# An antibody Fv against a bacterial YlxP-like protein

An aspartate, set in a loop just after a phenylalanine and a proline, marks this site on a bacterial YlxP-like protein. Around it lie a histidine-bearing loop, a strand tyrosine and helices carrying lysines and glutamates. All structures and outcomes here are computed, and none rests on measurement.

Target: MVIGSIVLDLYIPHATSLKEKRMIVRSLKEKLKSKFNVSVSEVGNQDLWQSANIAVVFVSPEKRQTEKIMQSIINFVETNFPDIYINIYKELI

Starting Fv: VH: EVQLQQSGPELVKPGASVKISCKASGYTGTSFSMNWVKQSHGKNLEWIGLIAPRYGNTRYNQKFKGKATLTVDKSSRTAYMELLSLTSEDSAVYYCARLDRPTFRMDVWGAGTTVTVSS VL: DIQMTQTTSSLSASLGDRVTISCRASQDIGKFVHWYQQKPDGTVNLLIFYASELQSGVPSRFSGSGSGTDYSLTISNLEQEDIATYFCQQNLDLPFTFGGGTKLEIK

The predicted pose of the binder on its target:
């Protein structure tokens, strides 16, 4: 059993209010949950307009499949959110 | 009121290129991407790609890579799509539509630009 | 790519009728579906977003429902101005894809 853990450190330069940032983050979380079998939560910077920390966690039977799923998640976020800068911290547990 | 004004119809020969425009009015800001949609034979809608206005980042439907090039002029709030190496299969109506990035809905569409490719 | 299928390509109904237009996705799309109306003159309007949310300015006789892979648009109390082609569109993942459209005609 392998646990995939991704932290997305987001910079959202076009957000002009906390409300707008929260709508963008909600869309990201809901799309991830719809596309992948994952648990997703905002874990930091909840009160910042242009910054968010998003944790994504899932279980997989083996390391190679876990890495493939992690890469698919990363690709999905980068593809569907083109104006968001993303630093990615990933870990297999 | 938000409006998208598209350039007029184009009659072009096979092998040529065409550049059509979509000018936005009635809003400011960078929370919208401009999307382009092809409609063939008054029926099928196909998403071509998008351009995000702040940094000009693009995403293309793989089907249209090499066929379409998307650009934007922020000062005039005008988006452009250039279609290359035209064939009769490129004859269609082309729409621009703005996409609200927080909600991912295409809430405003242009009237369409008809491109006719004939010999 | 996610395929969107509207099996009914045309549909005839009478004024005042209730009509339902169906759309099926090739995979679970988590309610990331929109409905568009294209008038005979080519004008395109957003009607419903996120499966069931009514766009501002759209008459309440339009409604959307569904989950998973199956979604529908319902028009109650059909009016003459509702003559149009109706498209579903998924927005879960790029490329965005549309159903083939359902043309609604009034008898």
């Amino acid at each position: 059993m392998v646990i995939g853990s991704i932290v997305l450190d987001l910079y959202i330069p076009h957000a002009t209010s906390l409300k707008e940032k929260r709508m963008i983050v909600r869309s990201l979380k809901e799309k991830l949950k719809s596309k992948f079998n994952v648990s997703v939560s905002e874990v930091g910077n909840q009160d910042l307009w242009q910054s968010a920390n998003i944790a994504v966690v899932f279980v997989s039977p083996e390391k190679r499949q876990t890495e493939k799923i992690m890469q698919s998640i990363i690709n999905f976020v980068e593809t569907n959110f083109p104006d968001i800068y993303i630093n990615i911290y990933k870990e297999l547990i | 009121e938000v409006q998208l004004q598209q350039s007029g119809p184009e009659l072009v020969k096979p092998g040529a290129s065409v550049k059509i425009s979509c000018k936005a009015s009635g809003y400011t800001g960078t929370s919208f991407s401009m999307n382009w949609v092809k409609q063939s034979h008054g029926k099928n809608l196909e998403w071509i790609g998008l351009i995000a206005p702040r940094y000009g980042n693009t995403r293309y439907n793989q089907k249209f890579k090499g066929k379409a090039t998307l650009t934007v002029d922020k000062s005039s709030r005008t988006a452009y799509m250039e279609l290359l190496s035209l064939t009769s299969e490129d004859s269609a109506v082309y729409y621009c539509a703005r996409l609200d990035r927080p909600t991912f809905r295409m809430d405003v569409w242009g009237a369409g630009t008809t491109v006719t490719v004939s010999s | 790519d996610i395929q969107m299928t509207q099996t009914t390509s045309s549909l005839s109904a009478s004024l005042g009728d209730r009509v339902t237009i169906s759309c099926r996705a090739s995979q679970d799309i988590g309610k990331f579906v929109h409905w568009y109306q294209q008038k005979p003159d080519g004008t395109v309007n957003l009607l419903i977003f996120y499966a069931s949310e009514l766009q501002s300015g759209v008459p309440s006789r339009f409604s959307g429902s569904g989950s998973g892979t199956d979604y529908s648009l319902t028009i109650s109390n059909l009016e003459q101005e509702d003559i149009a082609t109706y498209f579903c569109q998924q927005n879960l993942d790029l490329p965005f894809t549309f159903g083939g459209g359902t043309k609604l005609e009034i008898k």

The prefixes H: and L: mark the binder's heavy and light chains, and unprefixed residues belong to the target. Numbering is sequential along each chain and follows no antibody scheme. Each design is compared with the parent, the best sequence up to that point.

## Around Pro82 and Asp83

Design 1 combines H:alanine 52 to glycine, H:asparagine 57 to proline and L:aspartate 93 to leucine, and is predicted to yield a far looser binder. In the parent, CDR-H2 residue H:Ala52 grazes Pro82 and Asp83, and H:Asn57 hydrogen-bonds to both. In CDR-L3, L:Asp93 forms a salt bridge with Lys35 and a hydrogen bond with Asn80. The replacements cannot make these side-chain bonds, and no reliable complex emerges.

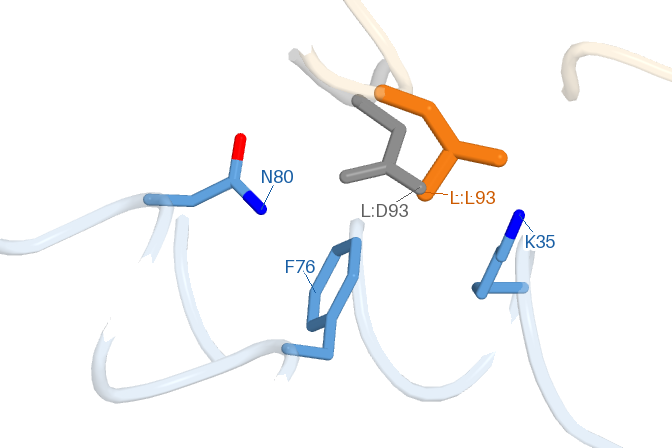
L:aspartate 93 to leucine, overlaid on the parent pose near Lys35, Phe76 and Asn80, with the old side chain gray, the new one orange and target residues blue. These views use one predicted model apiece and draw its polar contacts as dashes; the text follows the consensus of the predictions, so the two can differ.

Design 2, with H:serine 31 to tyrosine and H:alanine 52 to arginine, looks like a much worse binder in the model. H:Ser31 of CDR-H1 normally hydrogen-bonds to Glu20. Both new side chains are far larger and may crowd the interface, but the placement is too uncertain to show this.

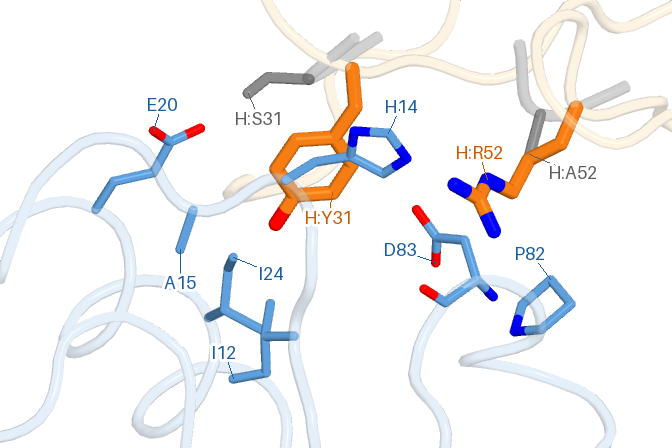
H:serine 31 to tyrosine and H:alanine 52 to arginine, near His14, Glu20, Pro82 and Asp83.

In design 3, predicted binding under H:alanine 52 to histidine and H:arginine 59 to isoleucine is severely impaired. The parent's H:Arg59 reaches from CDR-H2 to the backbone of Glu78 and Thr79, at a helix end where carbonyls typically welcome a positive donor. Isoleucine offers none, though the unresolved pose leaves either substitution a possible cause.

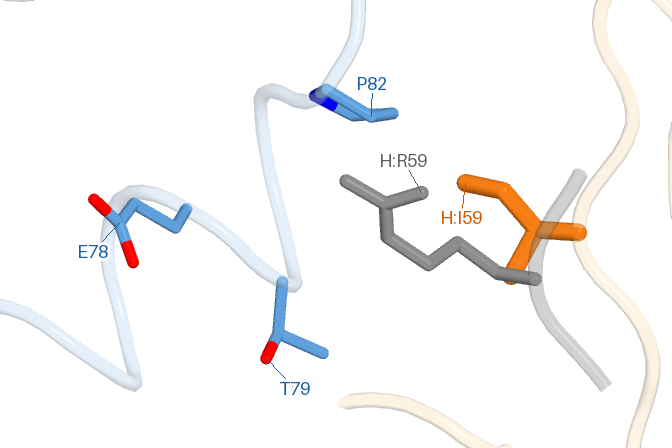
H:arginine 59 to isoleucine, near Glu78, Thr79 and Pro82.

Design 4, the form with H:tyrosine 55 to histidine and H:threonine 103 to arginine, is expected to grip the target less tightly. H:Tyr55 lies against Pro13 and Tyr85, whereas histidine engages only Tyr85, adding a hydrogen bond. H:Arg54 also leaves Pro13. Closer contact with Met23 from H:Arg103 in CDR-H3 apparently fails to compensate.

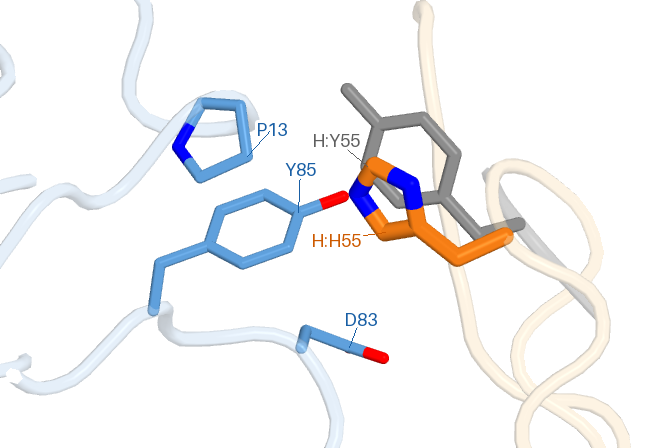
H:tyrosine 55 to histidine, near Pro13, Asp83 and Tyr85.

For design 5, it would seem that H:arginine 59 to asparagine and L:aspartate 93 to phenylalanine leave predicted affinity far lower. No dependable pose is found. Asparagine lacks arginine's reach, and phenylalanine, although it might suit the neighboring Phe76, cannot pair with Lys35.

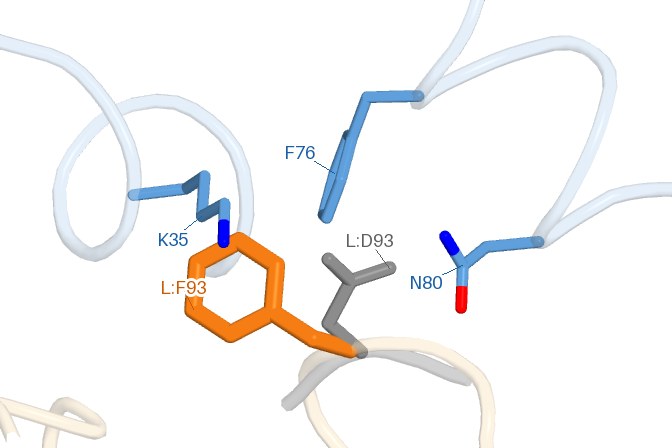
L:aspartate 93 to phenylalanine, overlaid on the parent pose near Lys35, Phe76 and Asn80.

## The His14 loop and its neighbors

In design 6, H:serine 31 to proline alone yields a looser binder in the model. The hydrogen bond to Glu20 gives way to contact with His14. The hydroxyl probably matters, although proline may also constrain the loop.

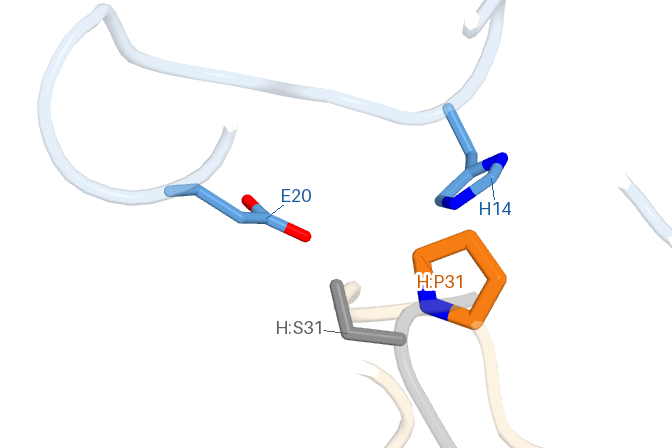
H:serine 31 to proline, near His14 and Glu20.

Design 7 carries H:arginine 54 to tyrosine, H:tyrosine 55 to arginine and L:asparagine 91 to glycine. It looks like a better binder in the prediction and becomes the parent. H:Tyr54 keeps the Pro13 contact and adds Asp83. H:Arg55 leaves Pro13 but still covers Tyr85, and bonds to the backbone of Pro82 and Ile84. Both now bond to Asp83 through their own backbones, while L:Gly91 retains its backbone bond to Lys31. A better-seated CDR-H2 is plausible, but no single substitution can be credited.

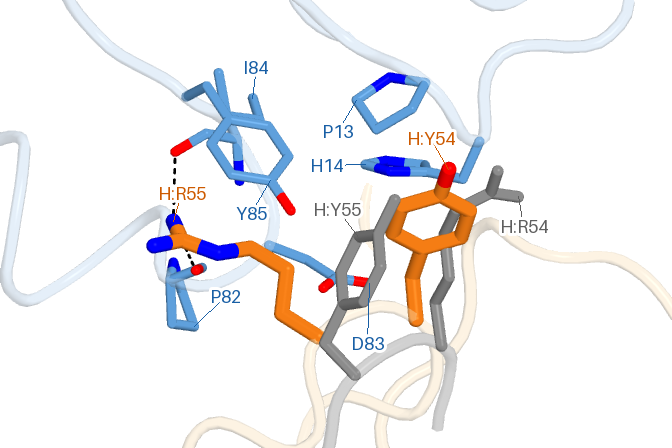
H:tyrosine 55 to arginine and H:arginine 54 to tyrosine, near Pro13, Pro82, Asp83, Ile84 and Tyr85.

In design 8, computed binding under H:arginine 59 to asparagine, H:arginine 101 to lysine and H:phenylalanine 104 to methionine is greatly impaired. H:Asn59 bonds only to the Thr79 backbone. In CDR-H3, H:Lys101 keeps the Asp83 salt bridge but loses His14. H:Phe104 sits among Ser27, Lys31 and Phe81, a surface that methionine merely skims. The losses may add up.

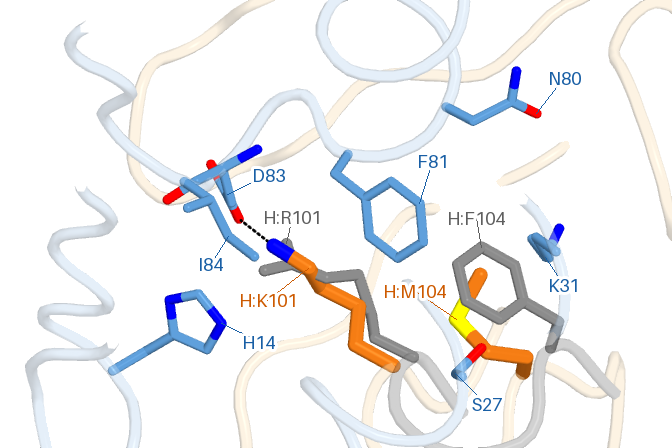
H:arginine 101 to lysine and H:phenylalanine 104 to methionine, near His14, Ser27, Lys31, Phe81 and Asp83.

Design 9, with H:arginine 101 to histidine and L:leucine 92 to asparagine, is predicted to grip far less tightly. H:His101 rests on Pro82 and Asp83, without the salt bridge or the His14 contact. L:Asn92 trades leucine's packing against Lys31 and Ser34 for a hydrogen bond to Ser34, perhaps a poor exchange where water competes.

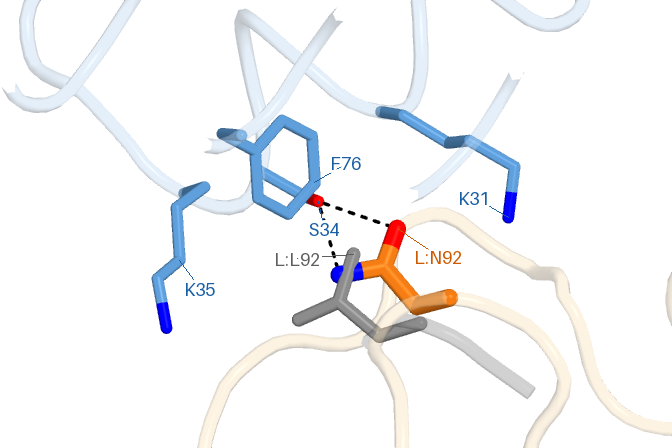
L:leucine 92 to asparagine, near Lys31, Ser34, Lys35 and Phe76.

For design 10, H:tyrosine 54 to asparagine, H:arginine 55 to glutamine and L:tyrosine 50 to phenylalanine appear to leave predicted affinity about where it was, and the parent stays. H:Asn54 only brushes His14, H:Gln55 engages just Tyr85, and CDR-L2 loses the hydroxyl that bonds to Glu30. L:Phe32 regains contact with Ser34, but the contacts hardly explain such tolerance.

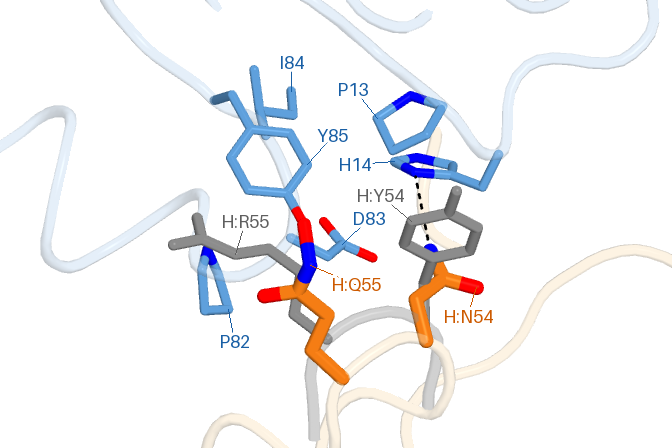
H:arginine 55 to glutamine and H:tyrosine 54 to asparagine, near Pro13, His14, Asp83 and Tyr85.

## From the Lys31 helix to the heavy-chain loops

In design 11, L:phenylalanine 32 to tryptophan yields a tighter predicted binder and is carried forward. This CDR-L1 residue already lies on Glu30 and Lys31, and the larger indole extends to Ser27. The gain probably comes from covering more of the helix, including the aliphatic stems of its charged side chains.

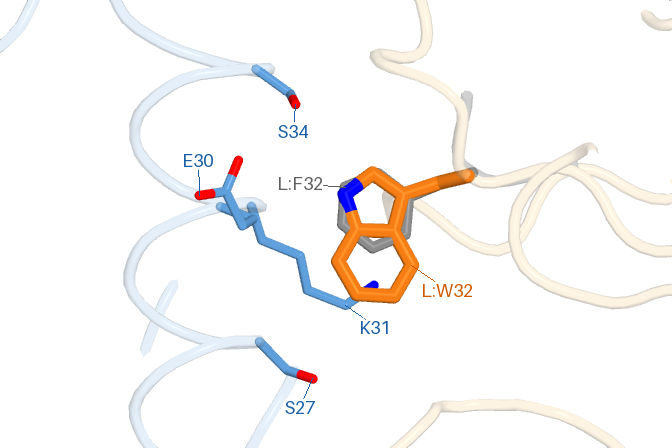
L:phenylalanine 32 to tryptophan, near Ser27, Glu30, Lys31 and Ser34.

Design 12, with H:arginine 101 to leucine and H:proline 102 to glycine, looks like a better binder in the model and becomes the parent. H:Leu101 gives up the Asp83 salt bridge but stays against His14. H:Gly102 sheds proline's contacts with Met23 and Ile24, keeping the backbone bond to Ser27. Meanwhile H:Thr30 settles against His14 and H:Tyr54 against Asp83. A more flexible CDR-H3 may let these loops fit better, though the two substitutions are not separated.

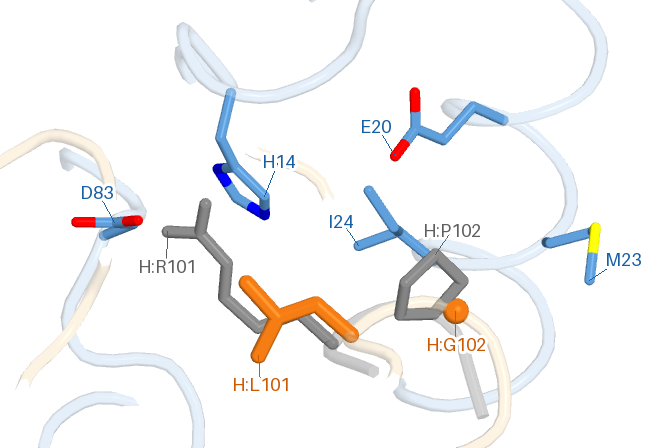
H:proline 102 to glycine and H:arginine 101 to leucine, near His14, Met23, Ile24 and Asp83.

In design 13, predicted binding under H:arginine 55 to glycine is essentially preserved, and the parent stays. Contacts with Pro82, Ile84 and Tyr85 disappear, but the backbone bond to Asp83 survives and H:Asn57 gains a bond to that aspartate. The arginine side chain thus seems dispensable here.

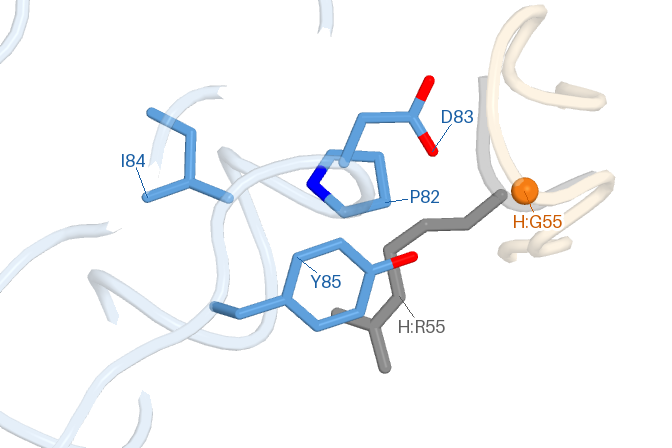
H:arginine 55 to glycine, near Pro82, Asp83, Ile84 and Tyr85.

Design 14, with H:threonine 30 to proline and H:tyrosine 54 to aspartate, is expected to grip less tightly. H:Pro30 loses threonine's hold on His14. H:Asp54 bonds to His14 but abandons Pro13 and brings negative charge close to Asp83. Since asparagine is tolerated there in design 10, repulsion or the proline is a likelier cause than the missing ring.

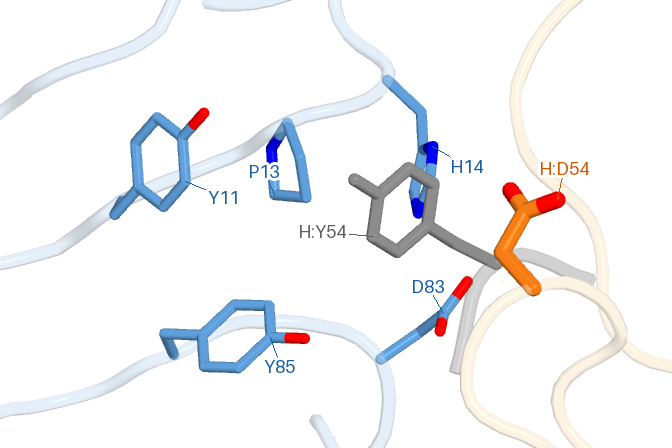
H:tyrosine 54 to aspartate, near Pro13, His14, Asp83 and Tyr85.

For design 15, it would seem that H:arginine 59 to glutamine and L:leucine 92 to glutamine leave computed affinity much lower. H:Gln59 touches Thr79 without arginine's bonds to the helix end. L:Gln92 adds a bond to the Lys31 backbone but no longer packs against Lys31 or Ser34. Either loss could be responsible.

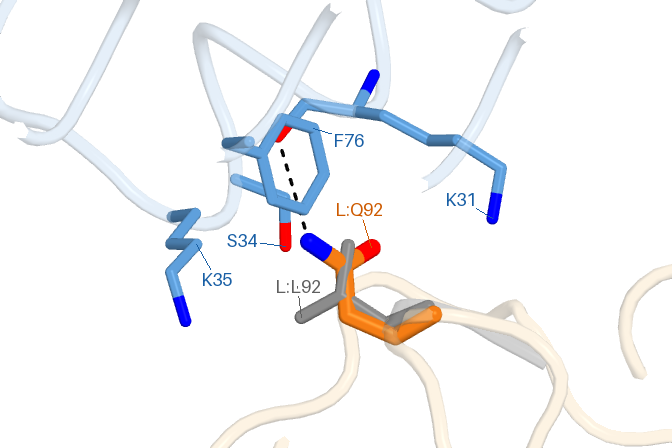
L:leucine 92 to glutamine, near Lys31, Ser34, Lys35 and Phe76.

## Along Ser27, Glu30 and Lys31

Design 16 combines H:phenylalanine 104 to glutamate, L:glycine 30 to serine and L:tryptophan 32 to arginine, and is predicted to yield a far looser binder. H:Glu104 pairs with Lys31, L:Arg32 pairs with Glu30, and L:Ser30 bonds to Ser34. The charges match, yet the Phe81 contact and the indole's coverage are gone. Salt bridges, which cost desolvation, appear to be poor replacements for these rings.

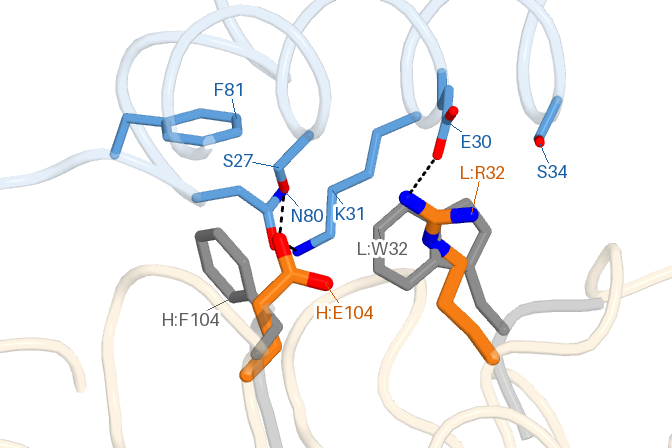
H:phenylalanine 104 to glutamate and L:tryptophan 32 to arginine, near Ser27, Glu30, Lys31 and Phe81.

Design 17, with L:glutamine 27 to glutamate, L:tryptophan 32 to aspartate and L:glycine 91 to glutamine, looks like a much worse binder in the model. L:Glu27 and L:Asp32 form salt bridges with Lys35 and Lys31, respectively, and L:Gln91 keeps the backbone bond to Lys31. The lost tryptophan packing is again a likely contributor, and H:Gly102 also loses its bond to Ser27.

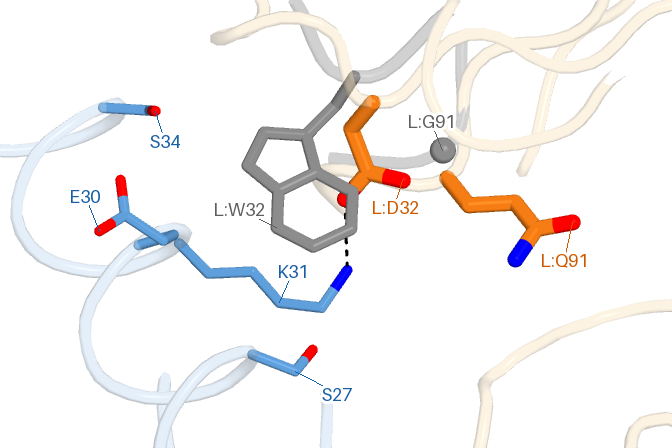
L:tryptophan 32 to aspartate and L:glycine 91 to glutamine, near Ser27, Glu30, Lys31 and Ser34.

In design 18, predicted binding under H:glycine 102 to isoleucine is about preserved, and the parent stays. Isoleucine keeps the Ser27 backbone bond and adds packing against Glu20, Met23 and Ile24. However, H:Tyr54 and H:Leu101 leave His14 and H:Phe104 leaves Ser27, so gains and losses may cancel.

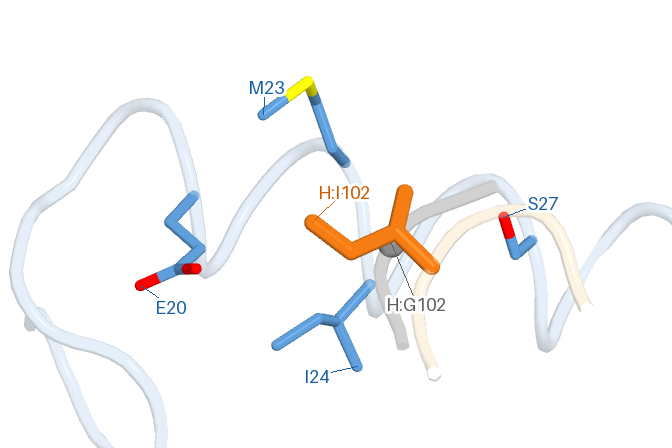
H:glycine 102 to isoleucine, near Glu20, Met23, Ile24 and Ser27.

## What the site asks of a binder

Design 12 is the best overall, with a confidently modelled interface and predicted binding far better than at the start. It carries H:Tyr54, H:Arg55, H:Leu101, H:Gly102, L:Trp32 and L:Gly91.

Final Fv: VH: EVQLQQSGPELVKPGASVKISCKASGYTGTSFSMNWVKQSHGKNLEWIGLIAPYRGNTRYNQKFKGKATLTVDKSSRTAYMELLSLTSEDSAVYYCARLDLGTFRMDVWGAGTTVTVSS VL: DIQMTQTTSSLSASLGDRVTISCRASQDIGKWVHWYQQKPDGTVNLLIFYASELQSGVPSRFSGSGSGTDYSLTISNLEQEDIATYFCQQGLDLPFTFGGGTKLEIK

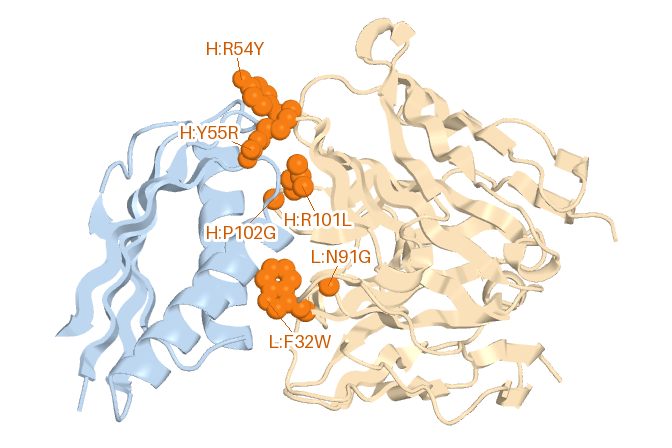
The final complex, with the target pale blue, the binder pale orange and side chains that differ from the start as orange spheres.

The predictions favor broad nonpolar cover for the Lys31 helix, from tryptophan at L:32, phenylalanine at H:104 and leucine at L:92. They also favor specific polar partners, with H:Ser31 for Glu20, H:Arg59 for the Glu78 and Thr79 backbone, and L:Asp93 for Lys35 and Asn80. Of these six positions, only L:32 and H:31 are tested alone.

Around His14, the favored arrangement is H:Thr30, H:Tyr54 and H:Leu101, with no need for a salt bridge to Asp83. H:55 and H:102 appear to contribute mainly through their backbones and accept either glycine or certain larger side chains.

The predictions disfavor exchanging the aromatic rings on the helix for charges, even complementary ones. Designs with bulk at H:52, proline at H:30 or H:31, a shorter residue at H:59, or an acid beside Asp83 also fare worse, and these features are best avoided.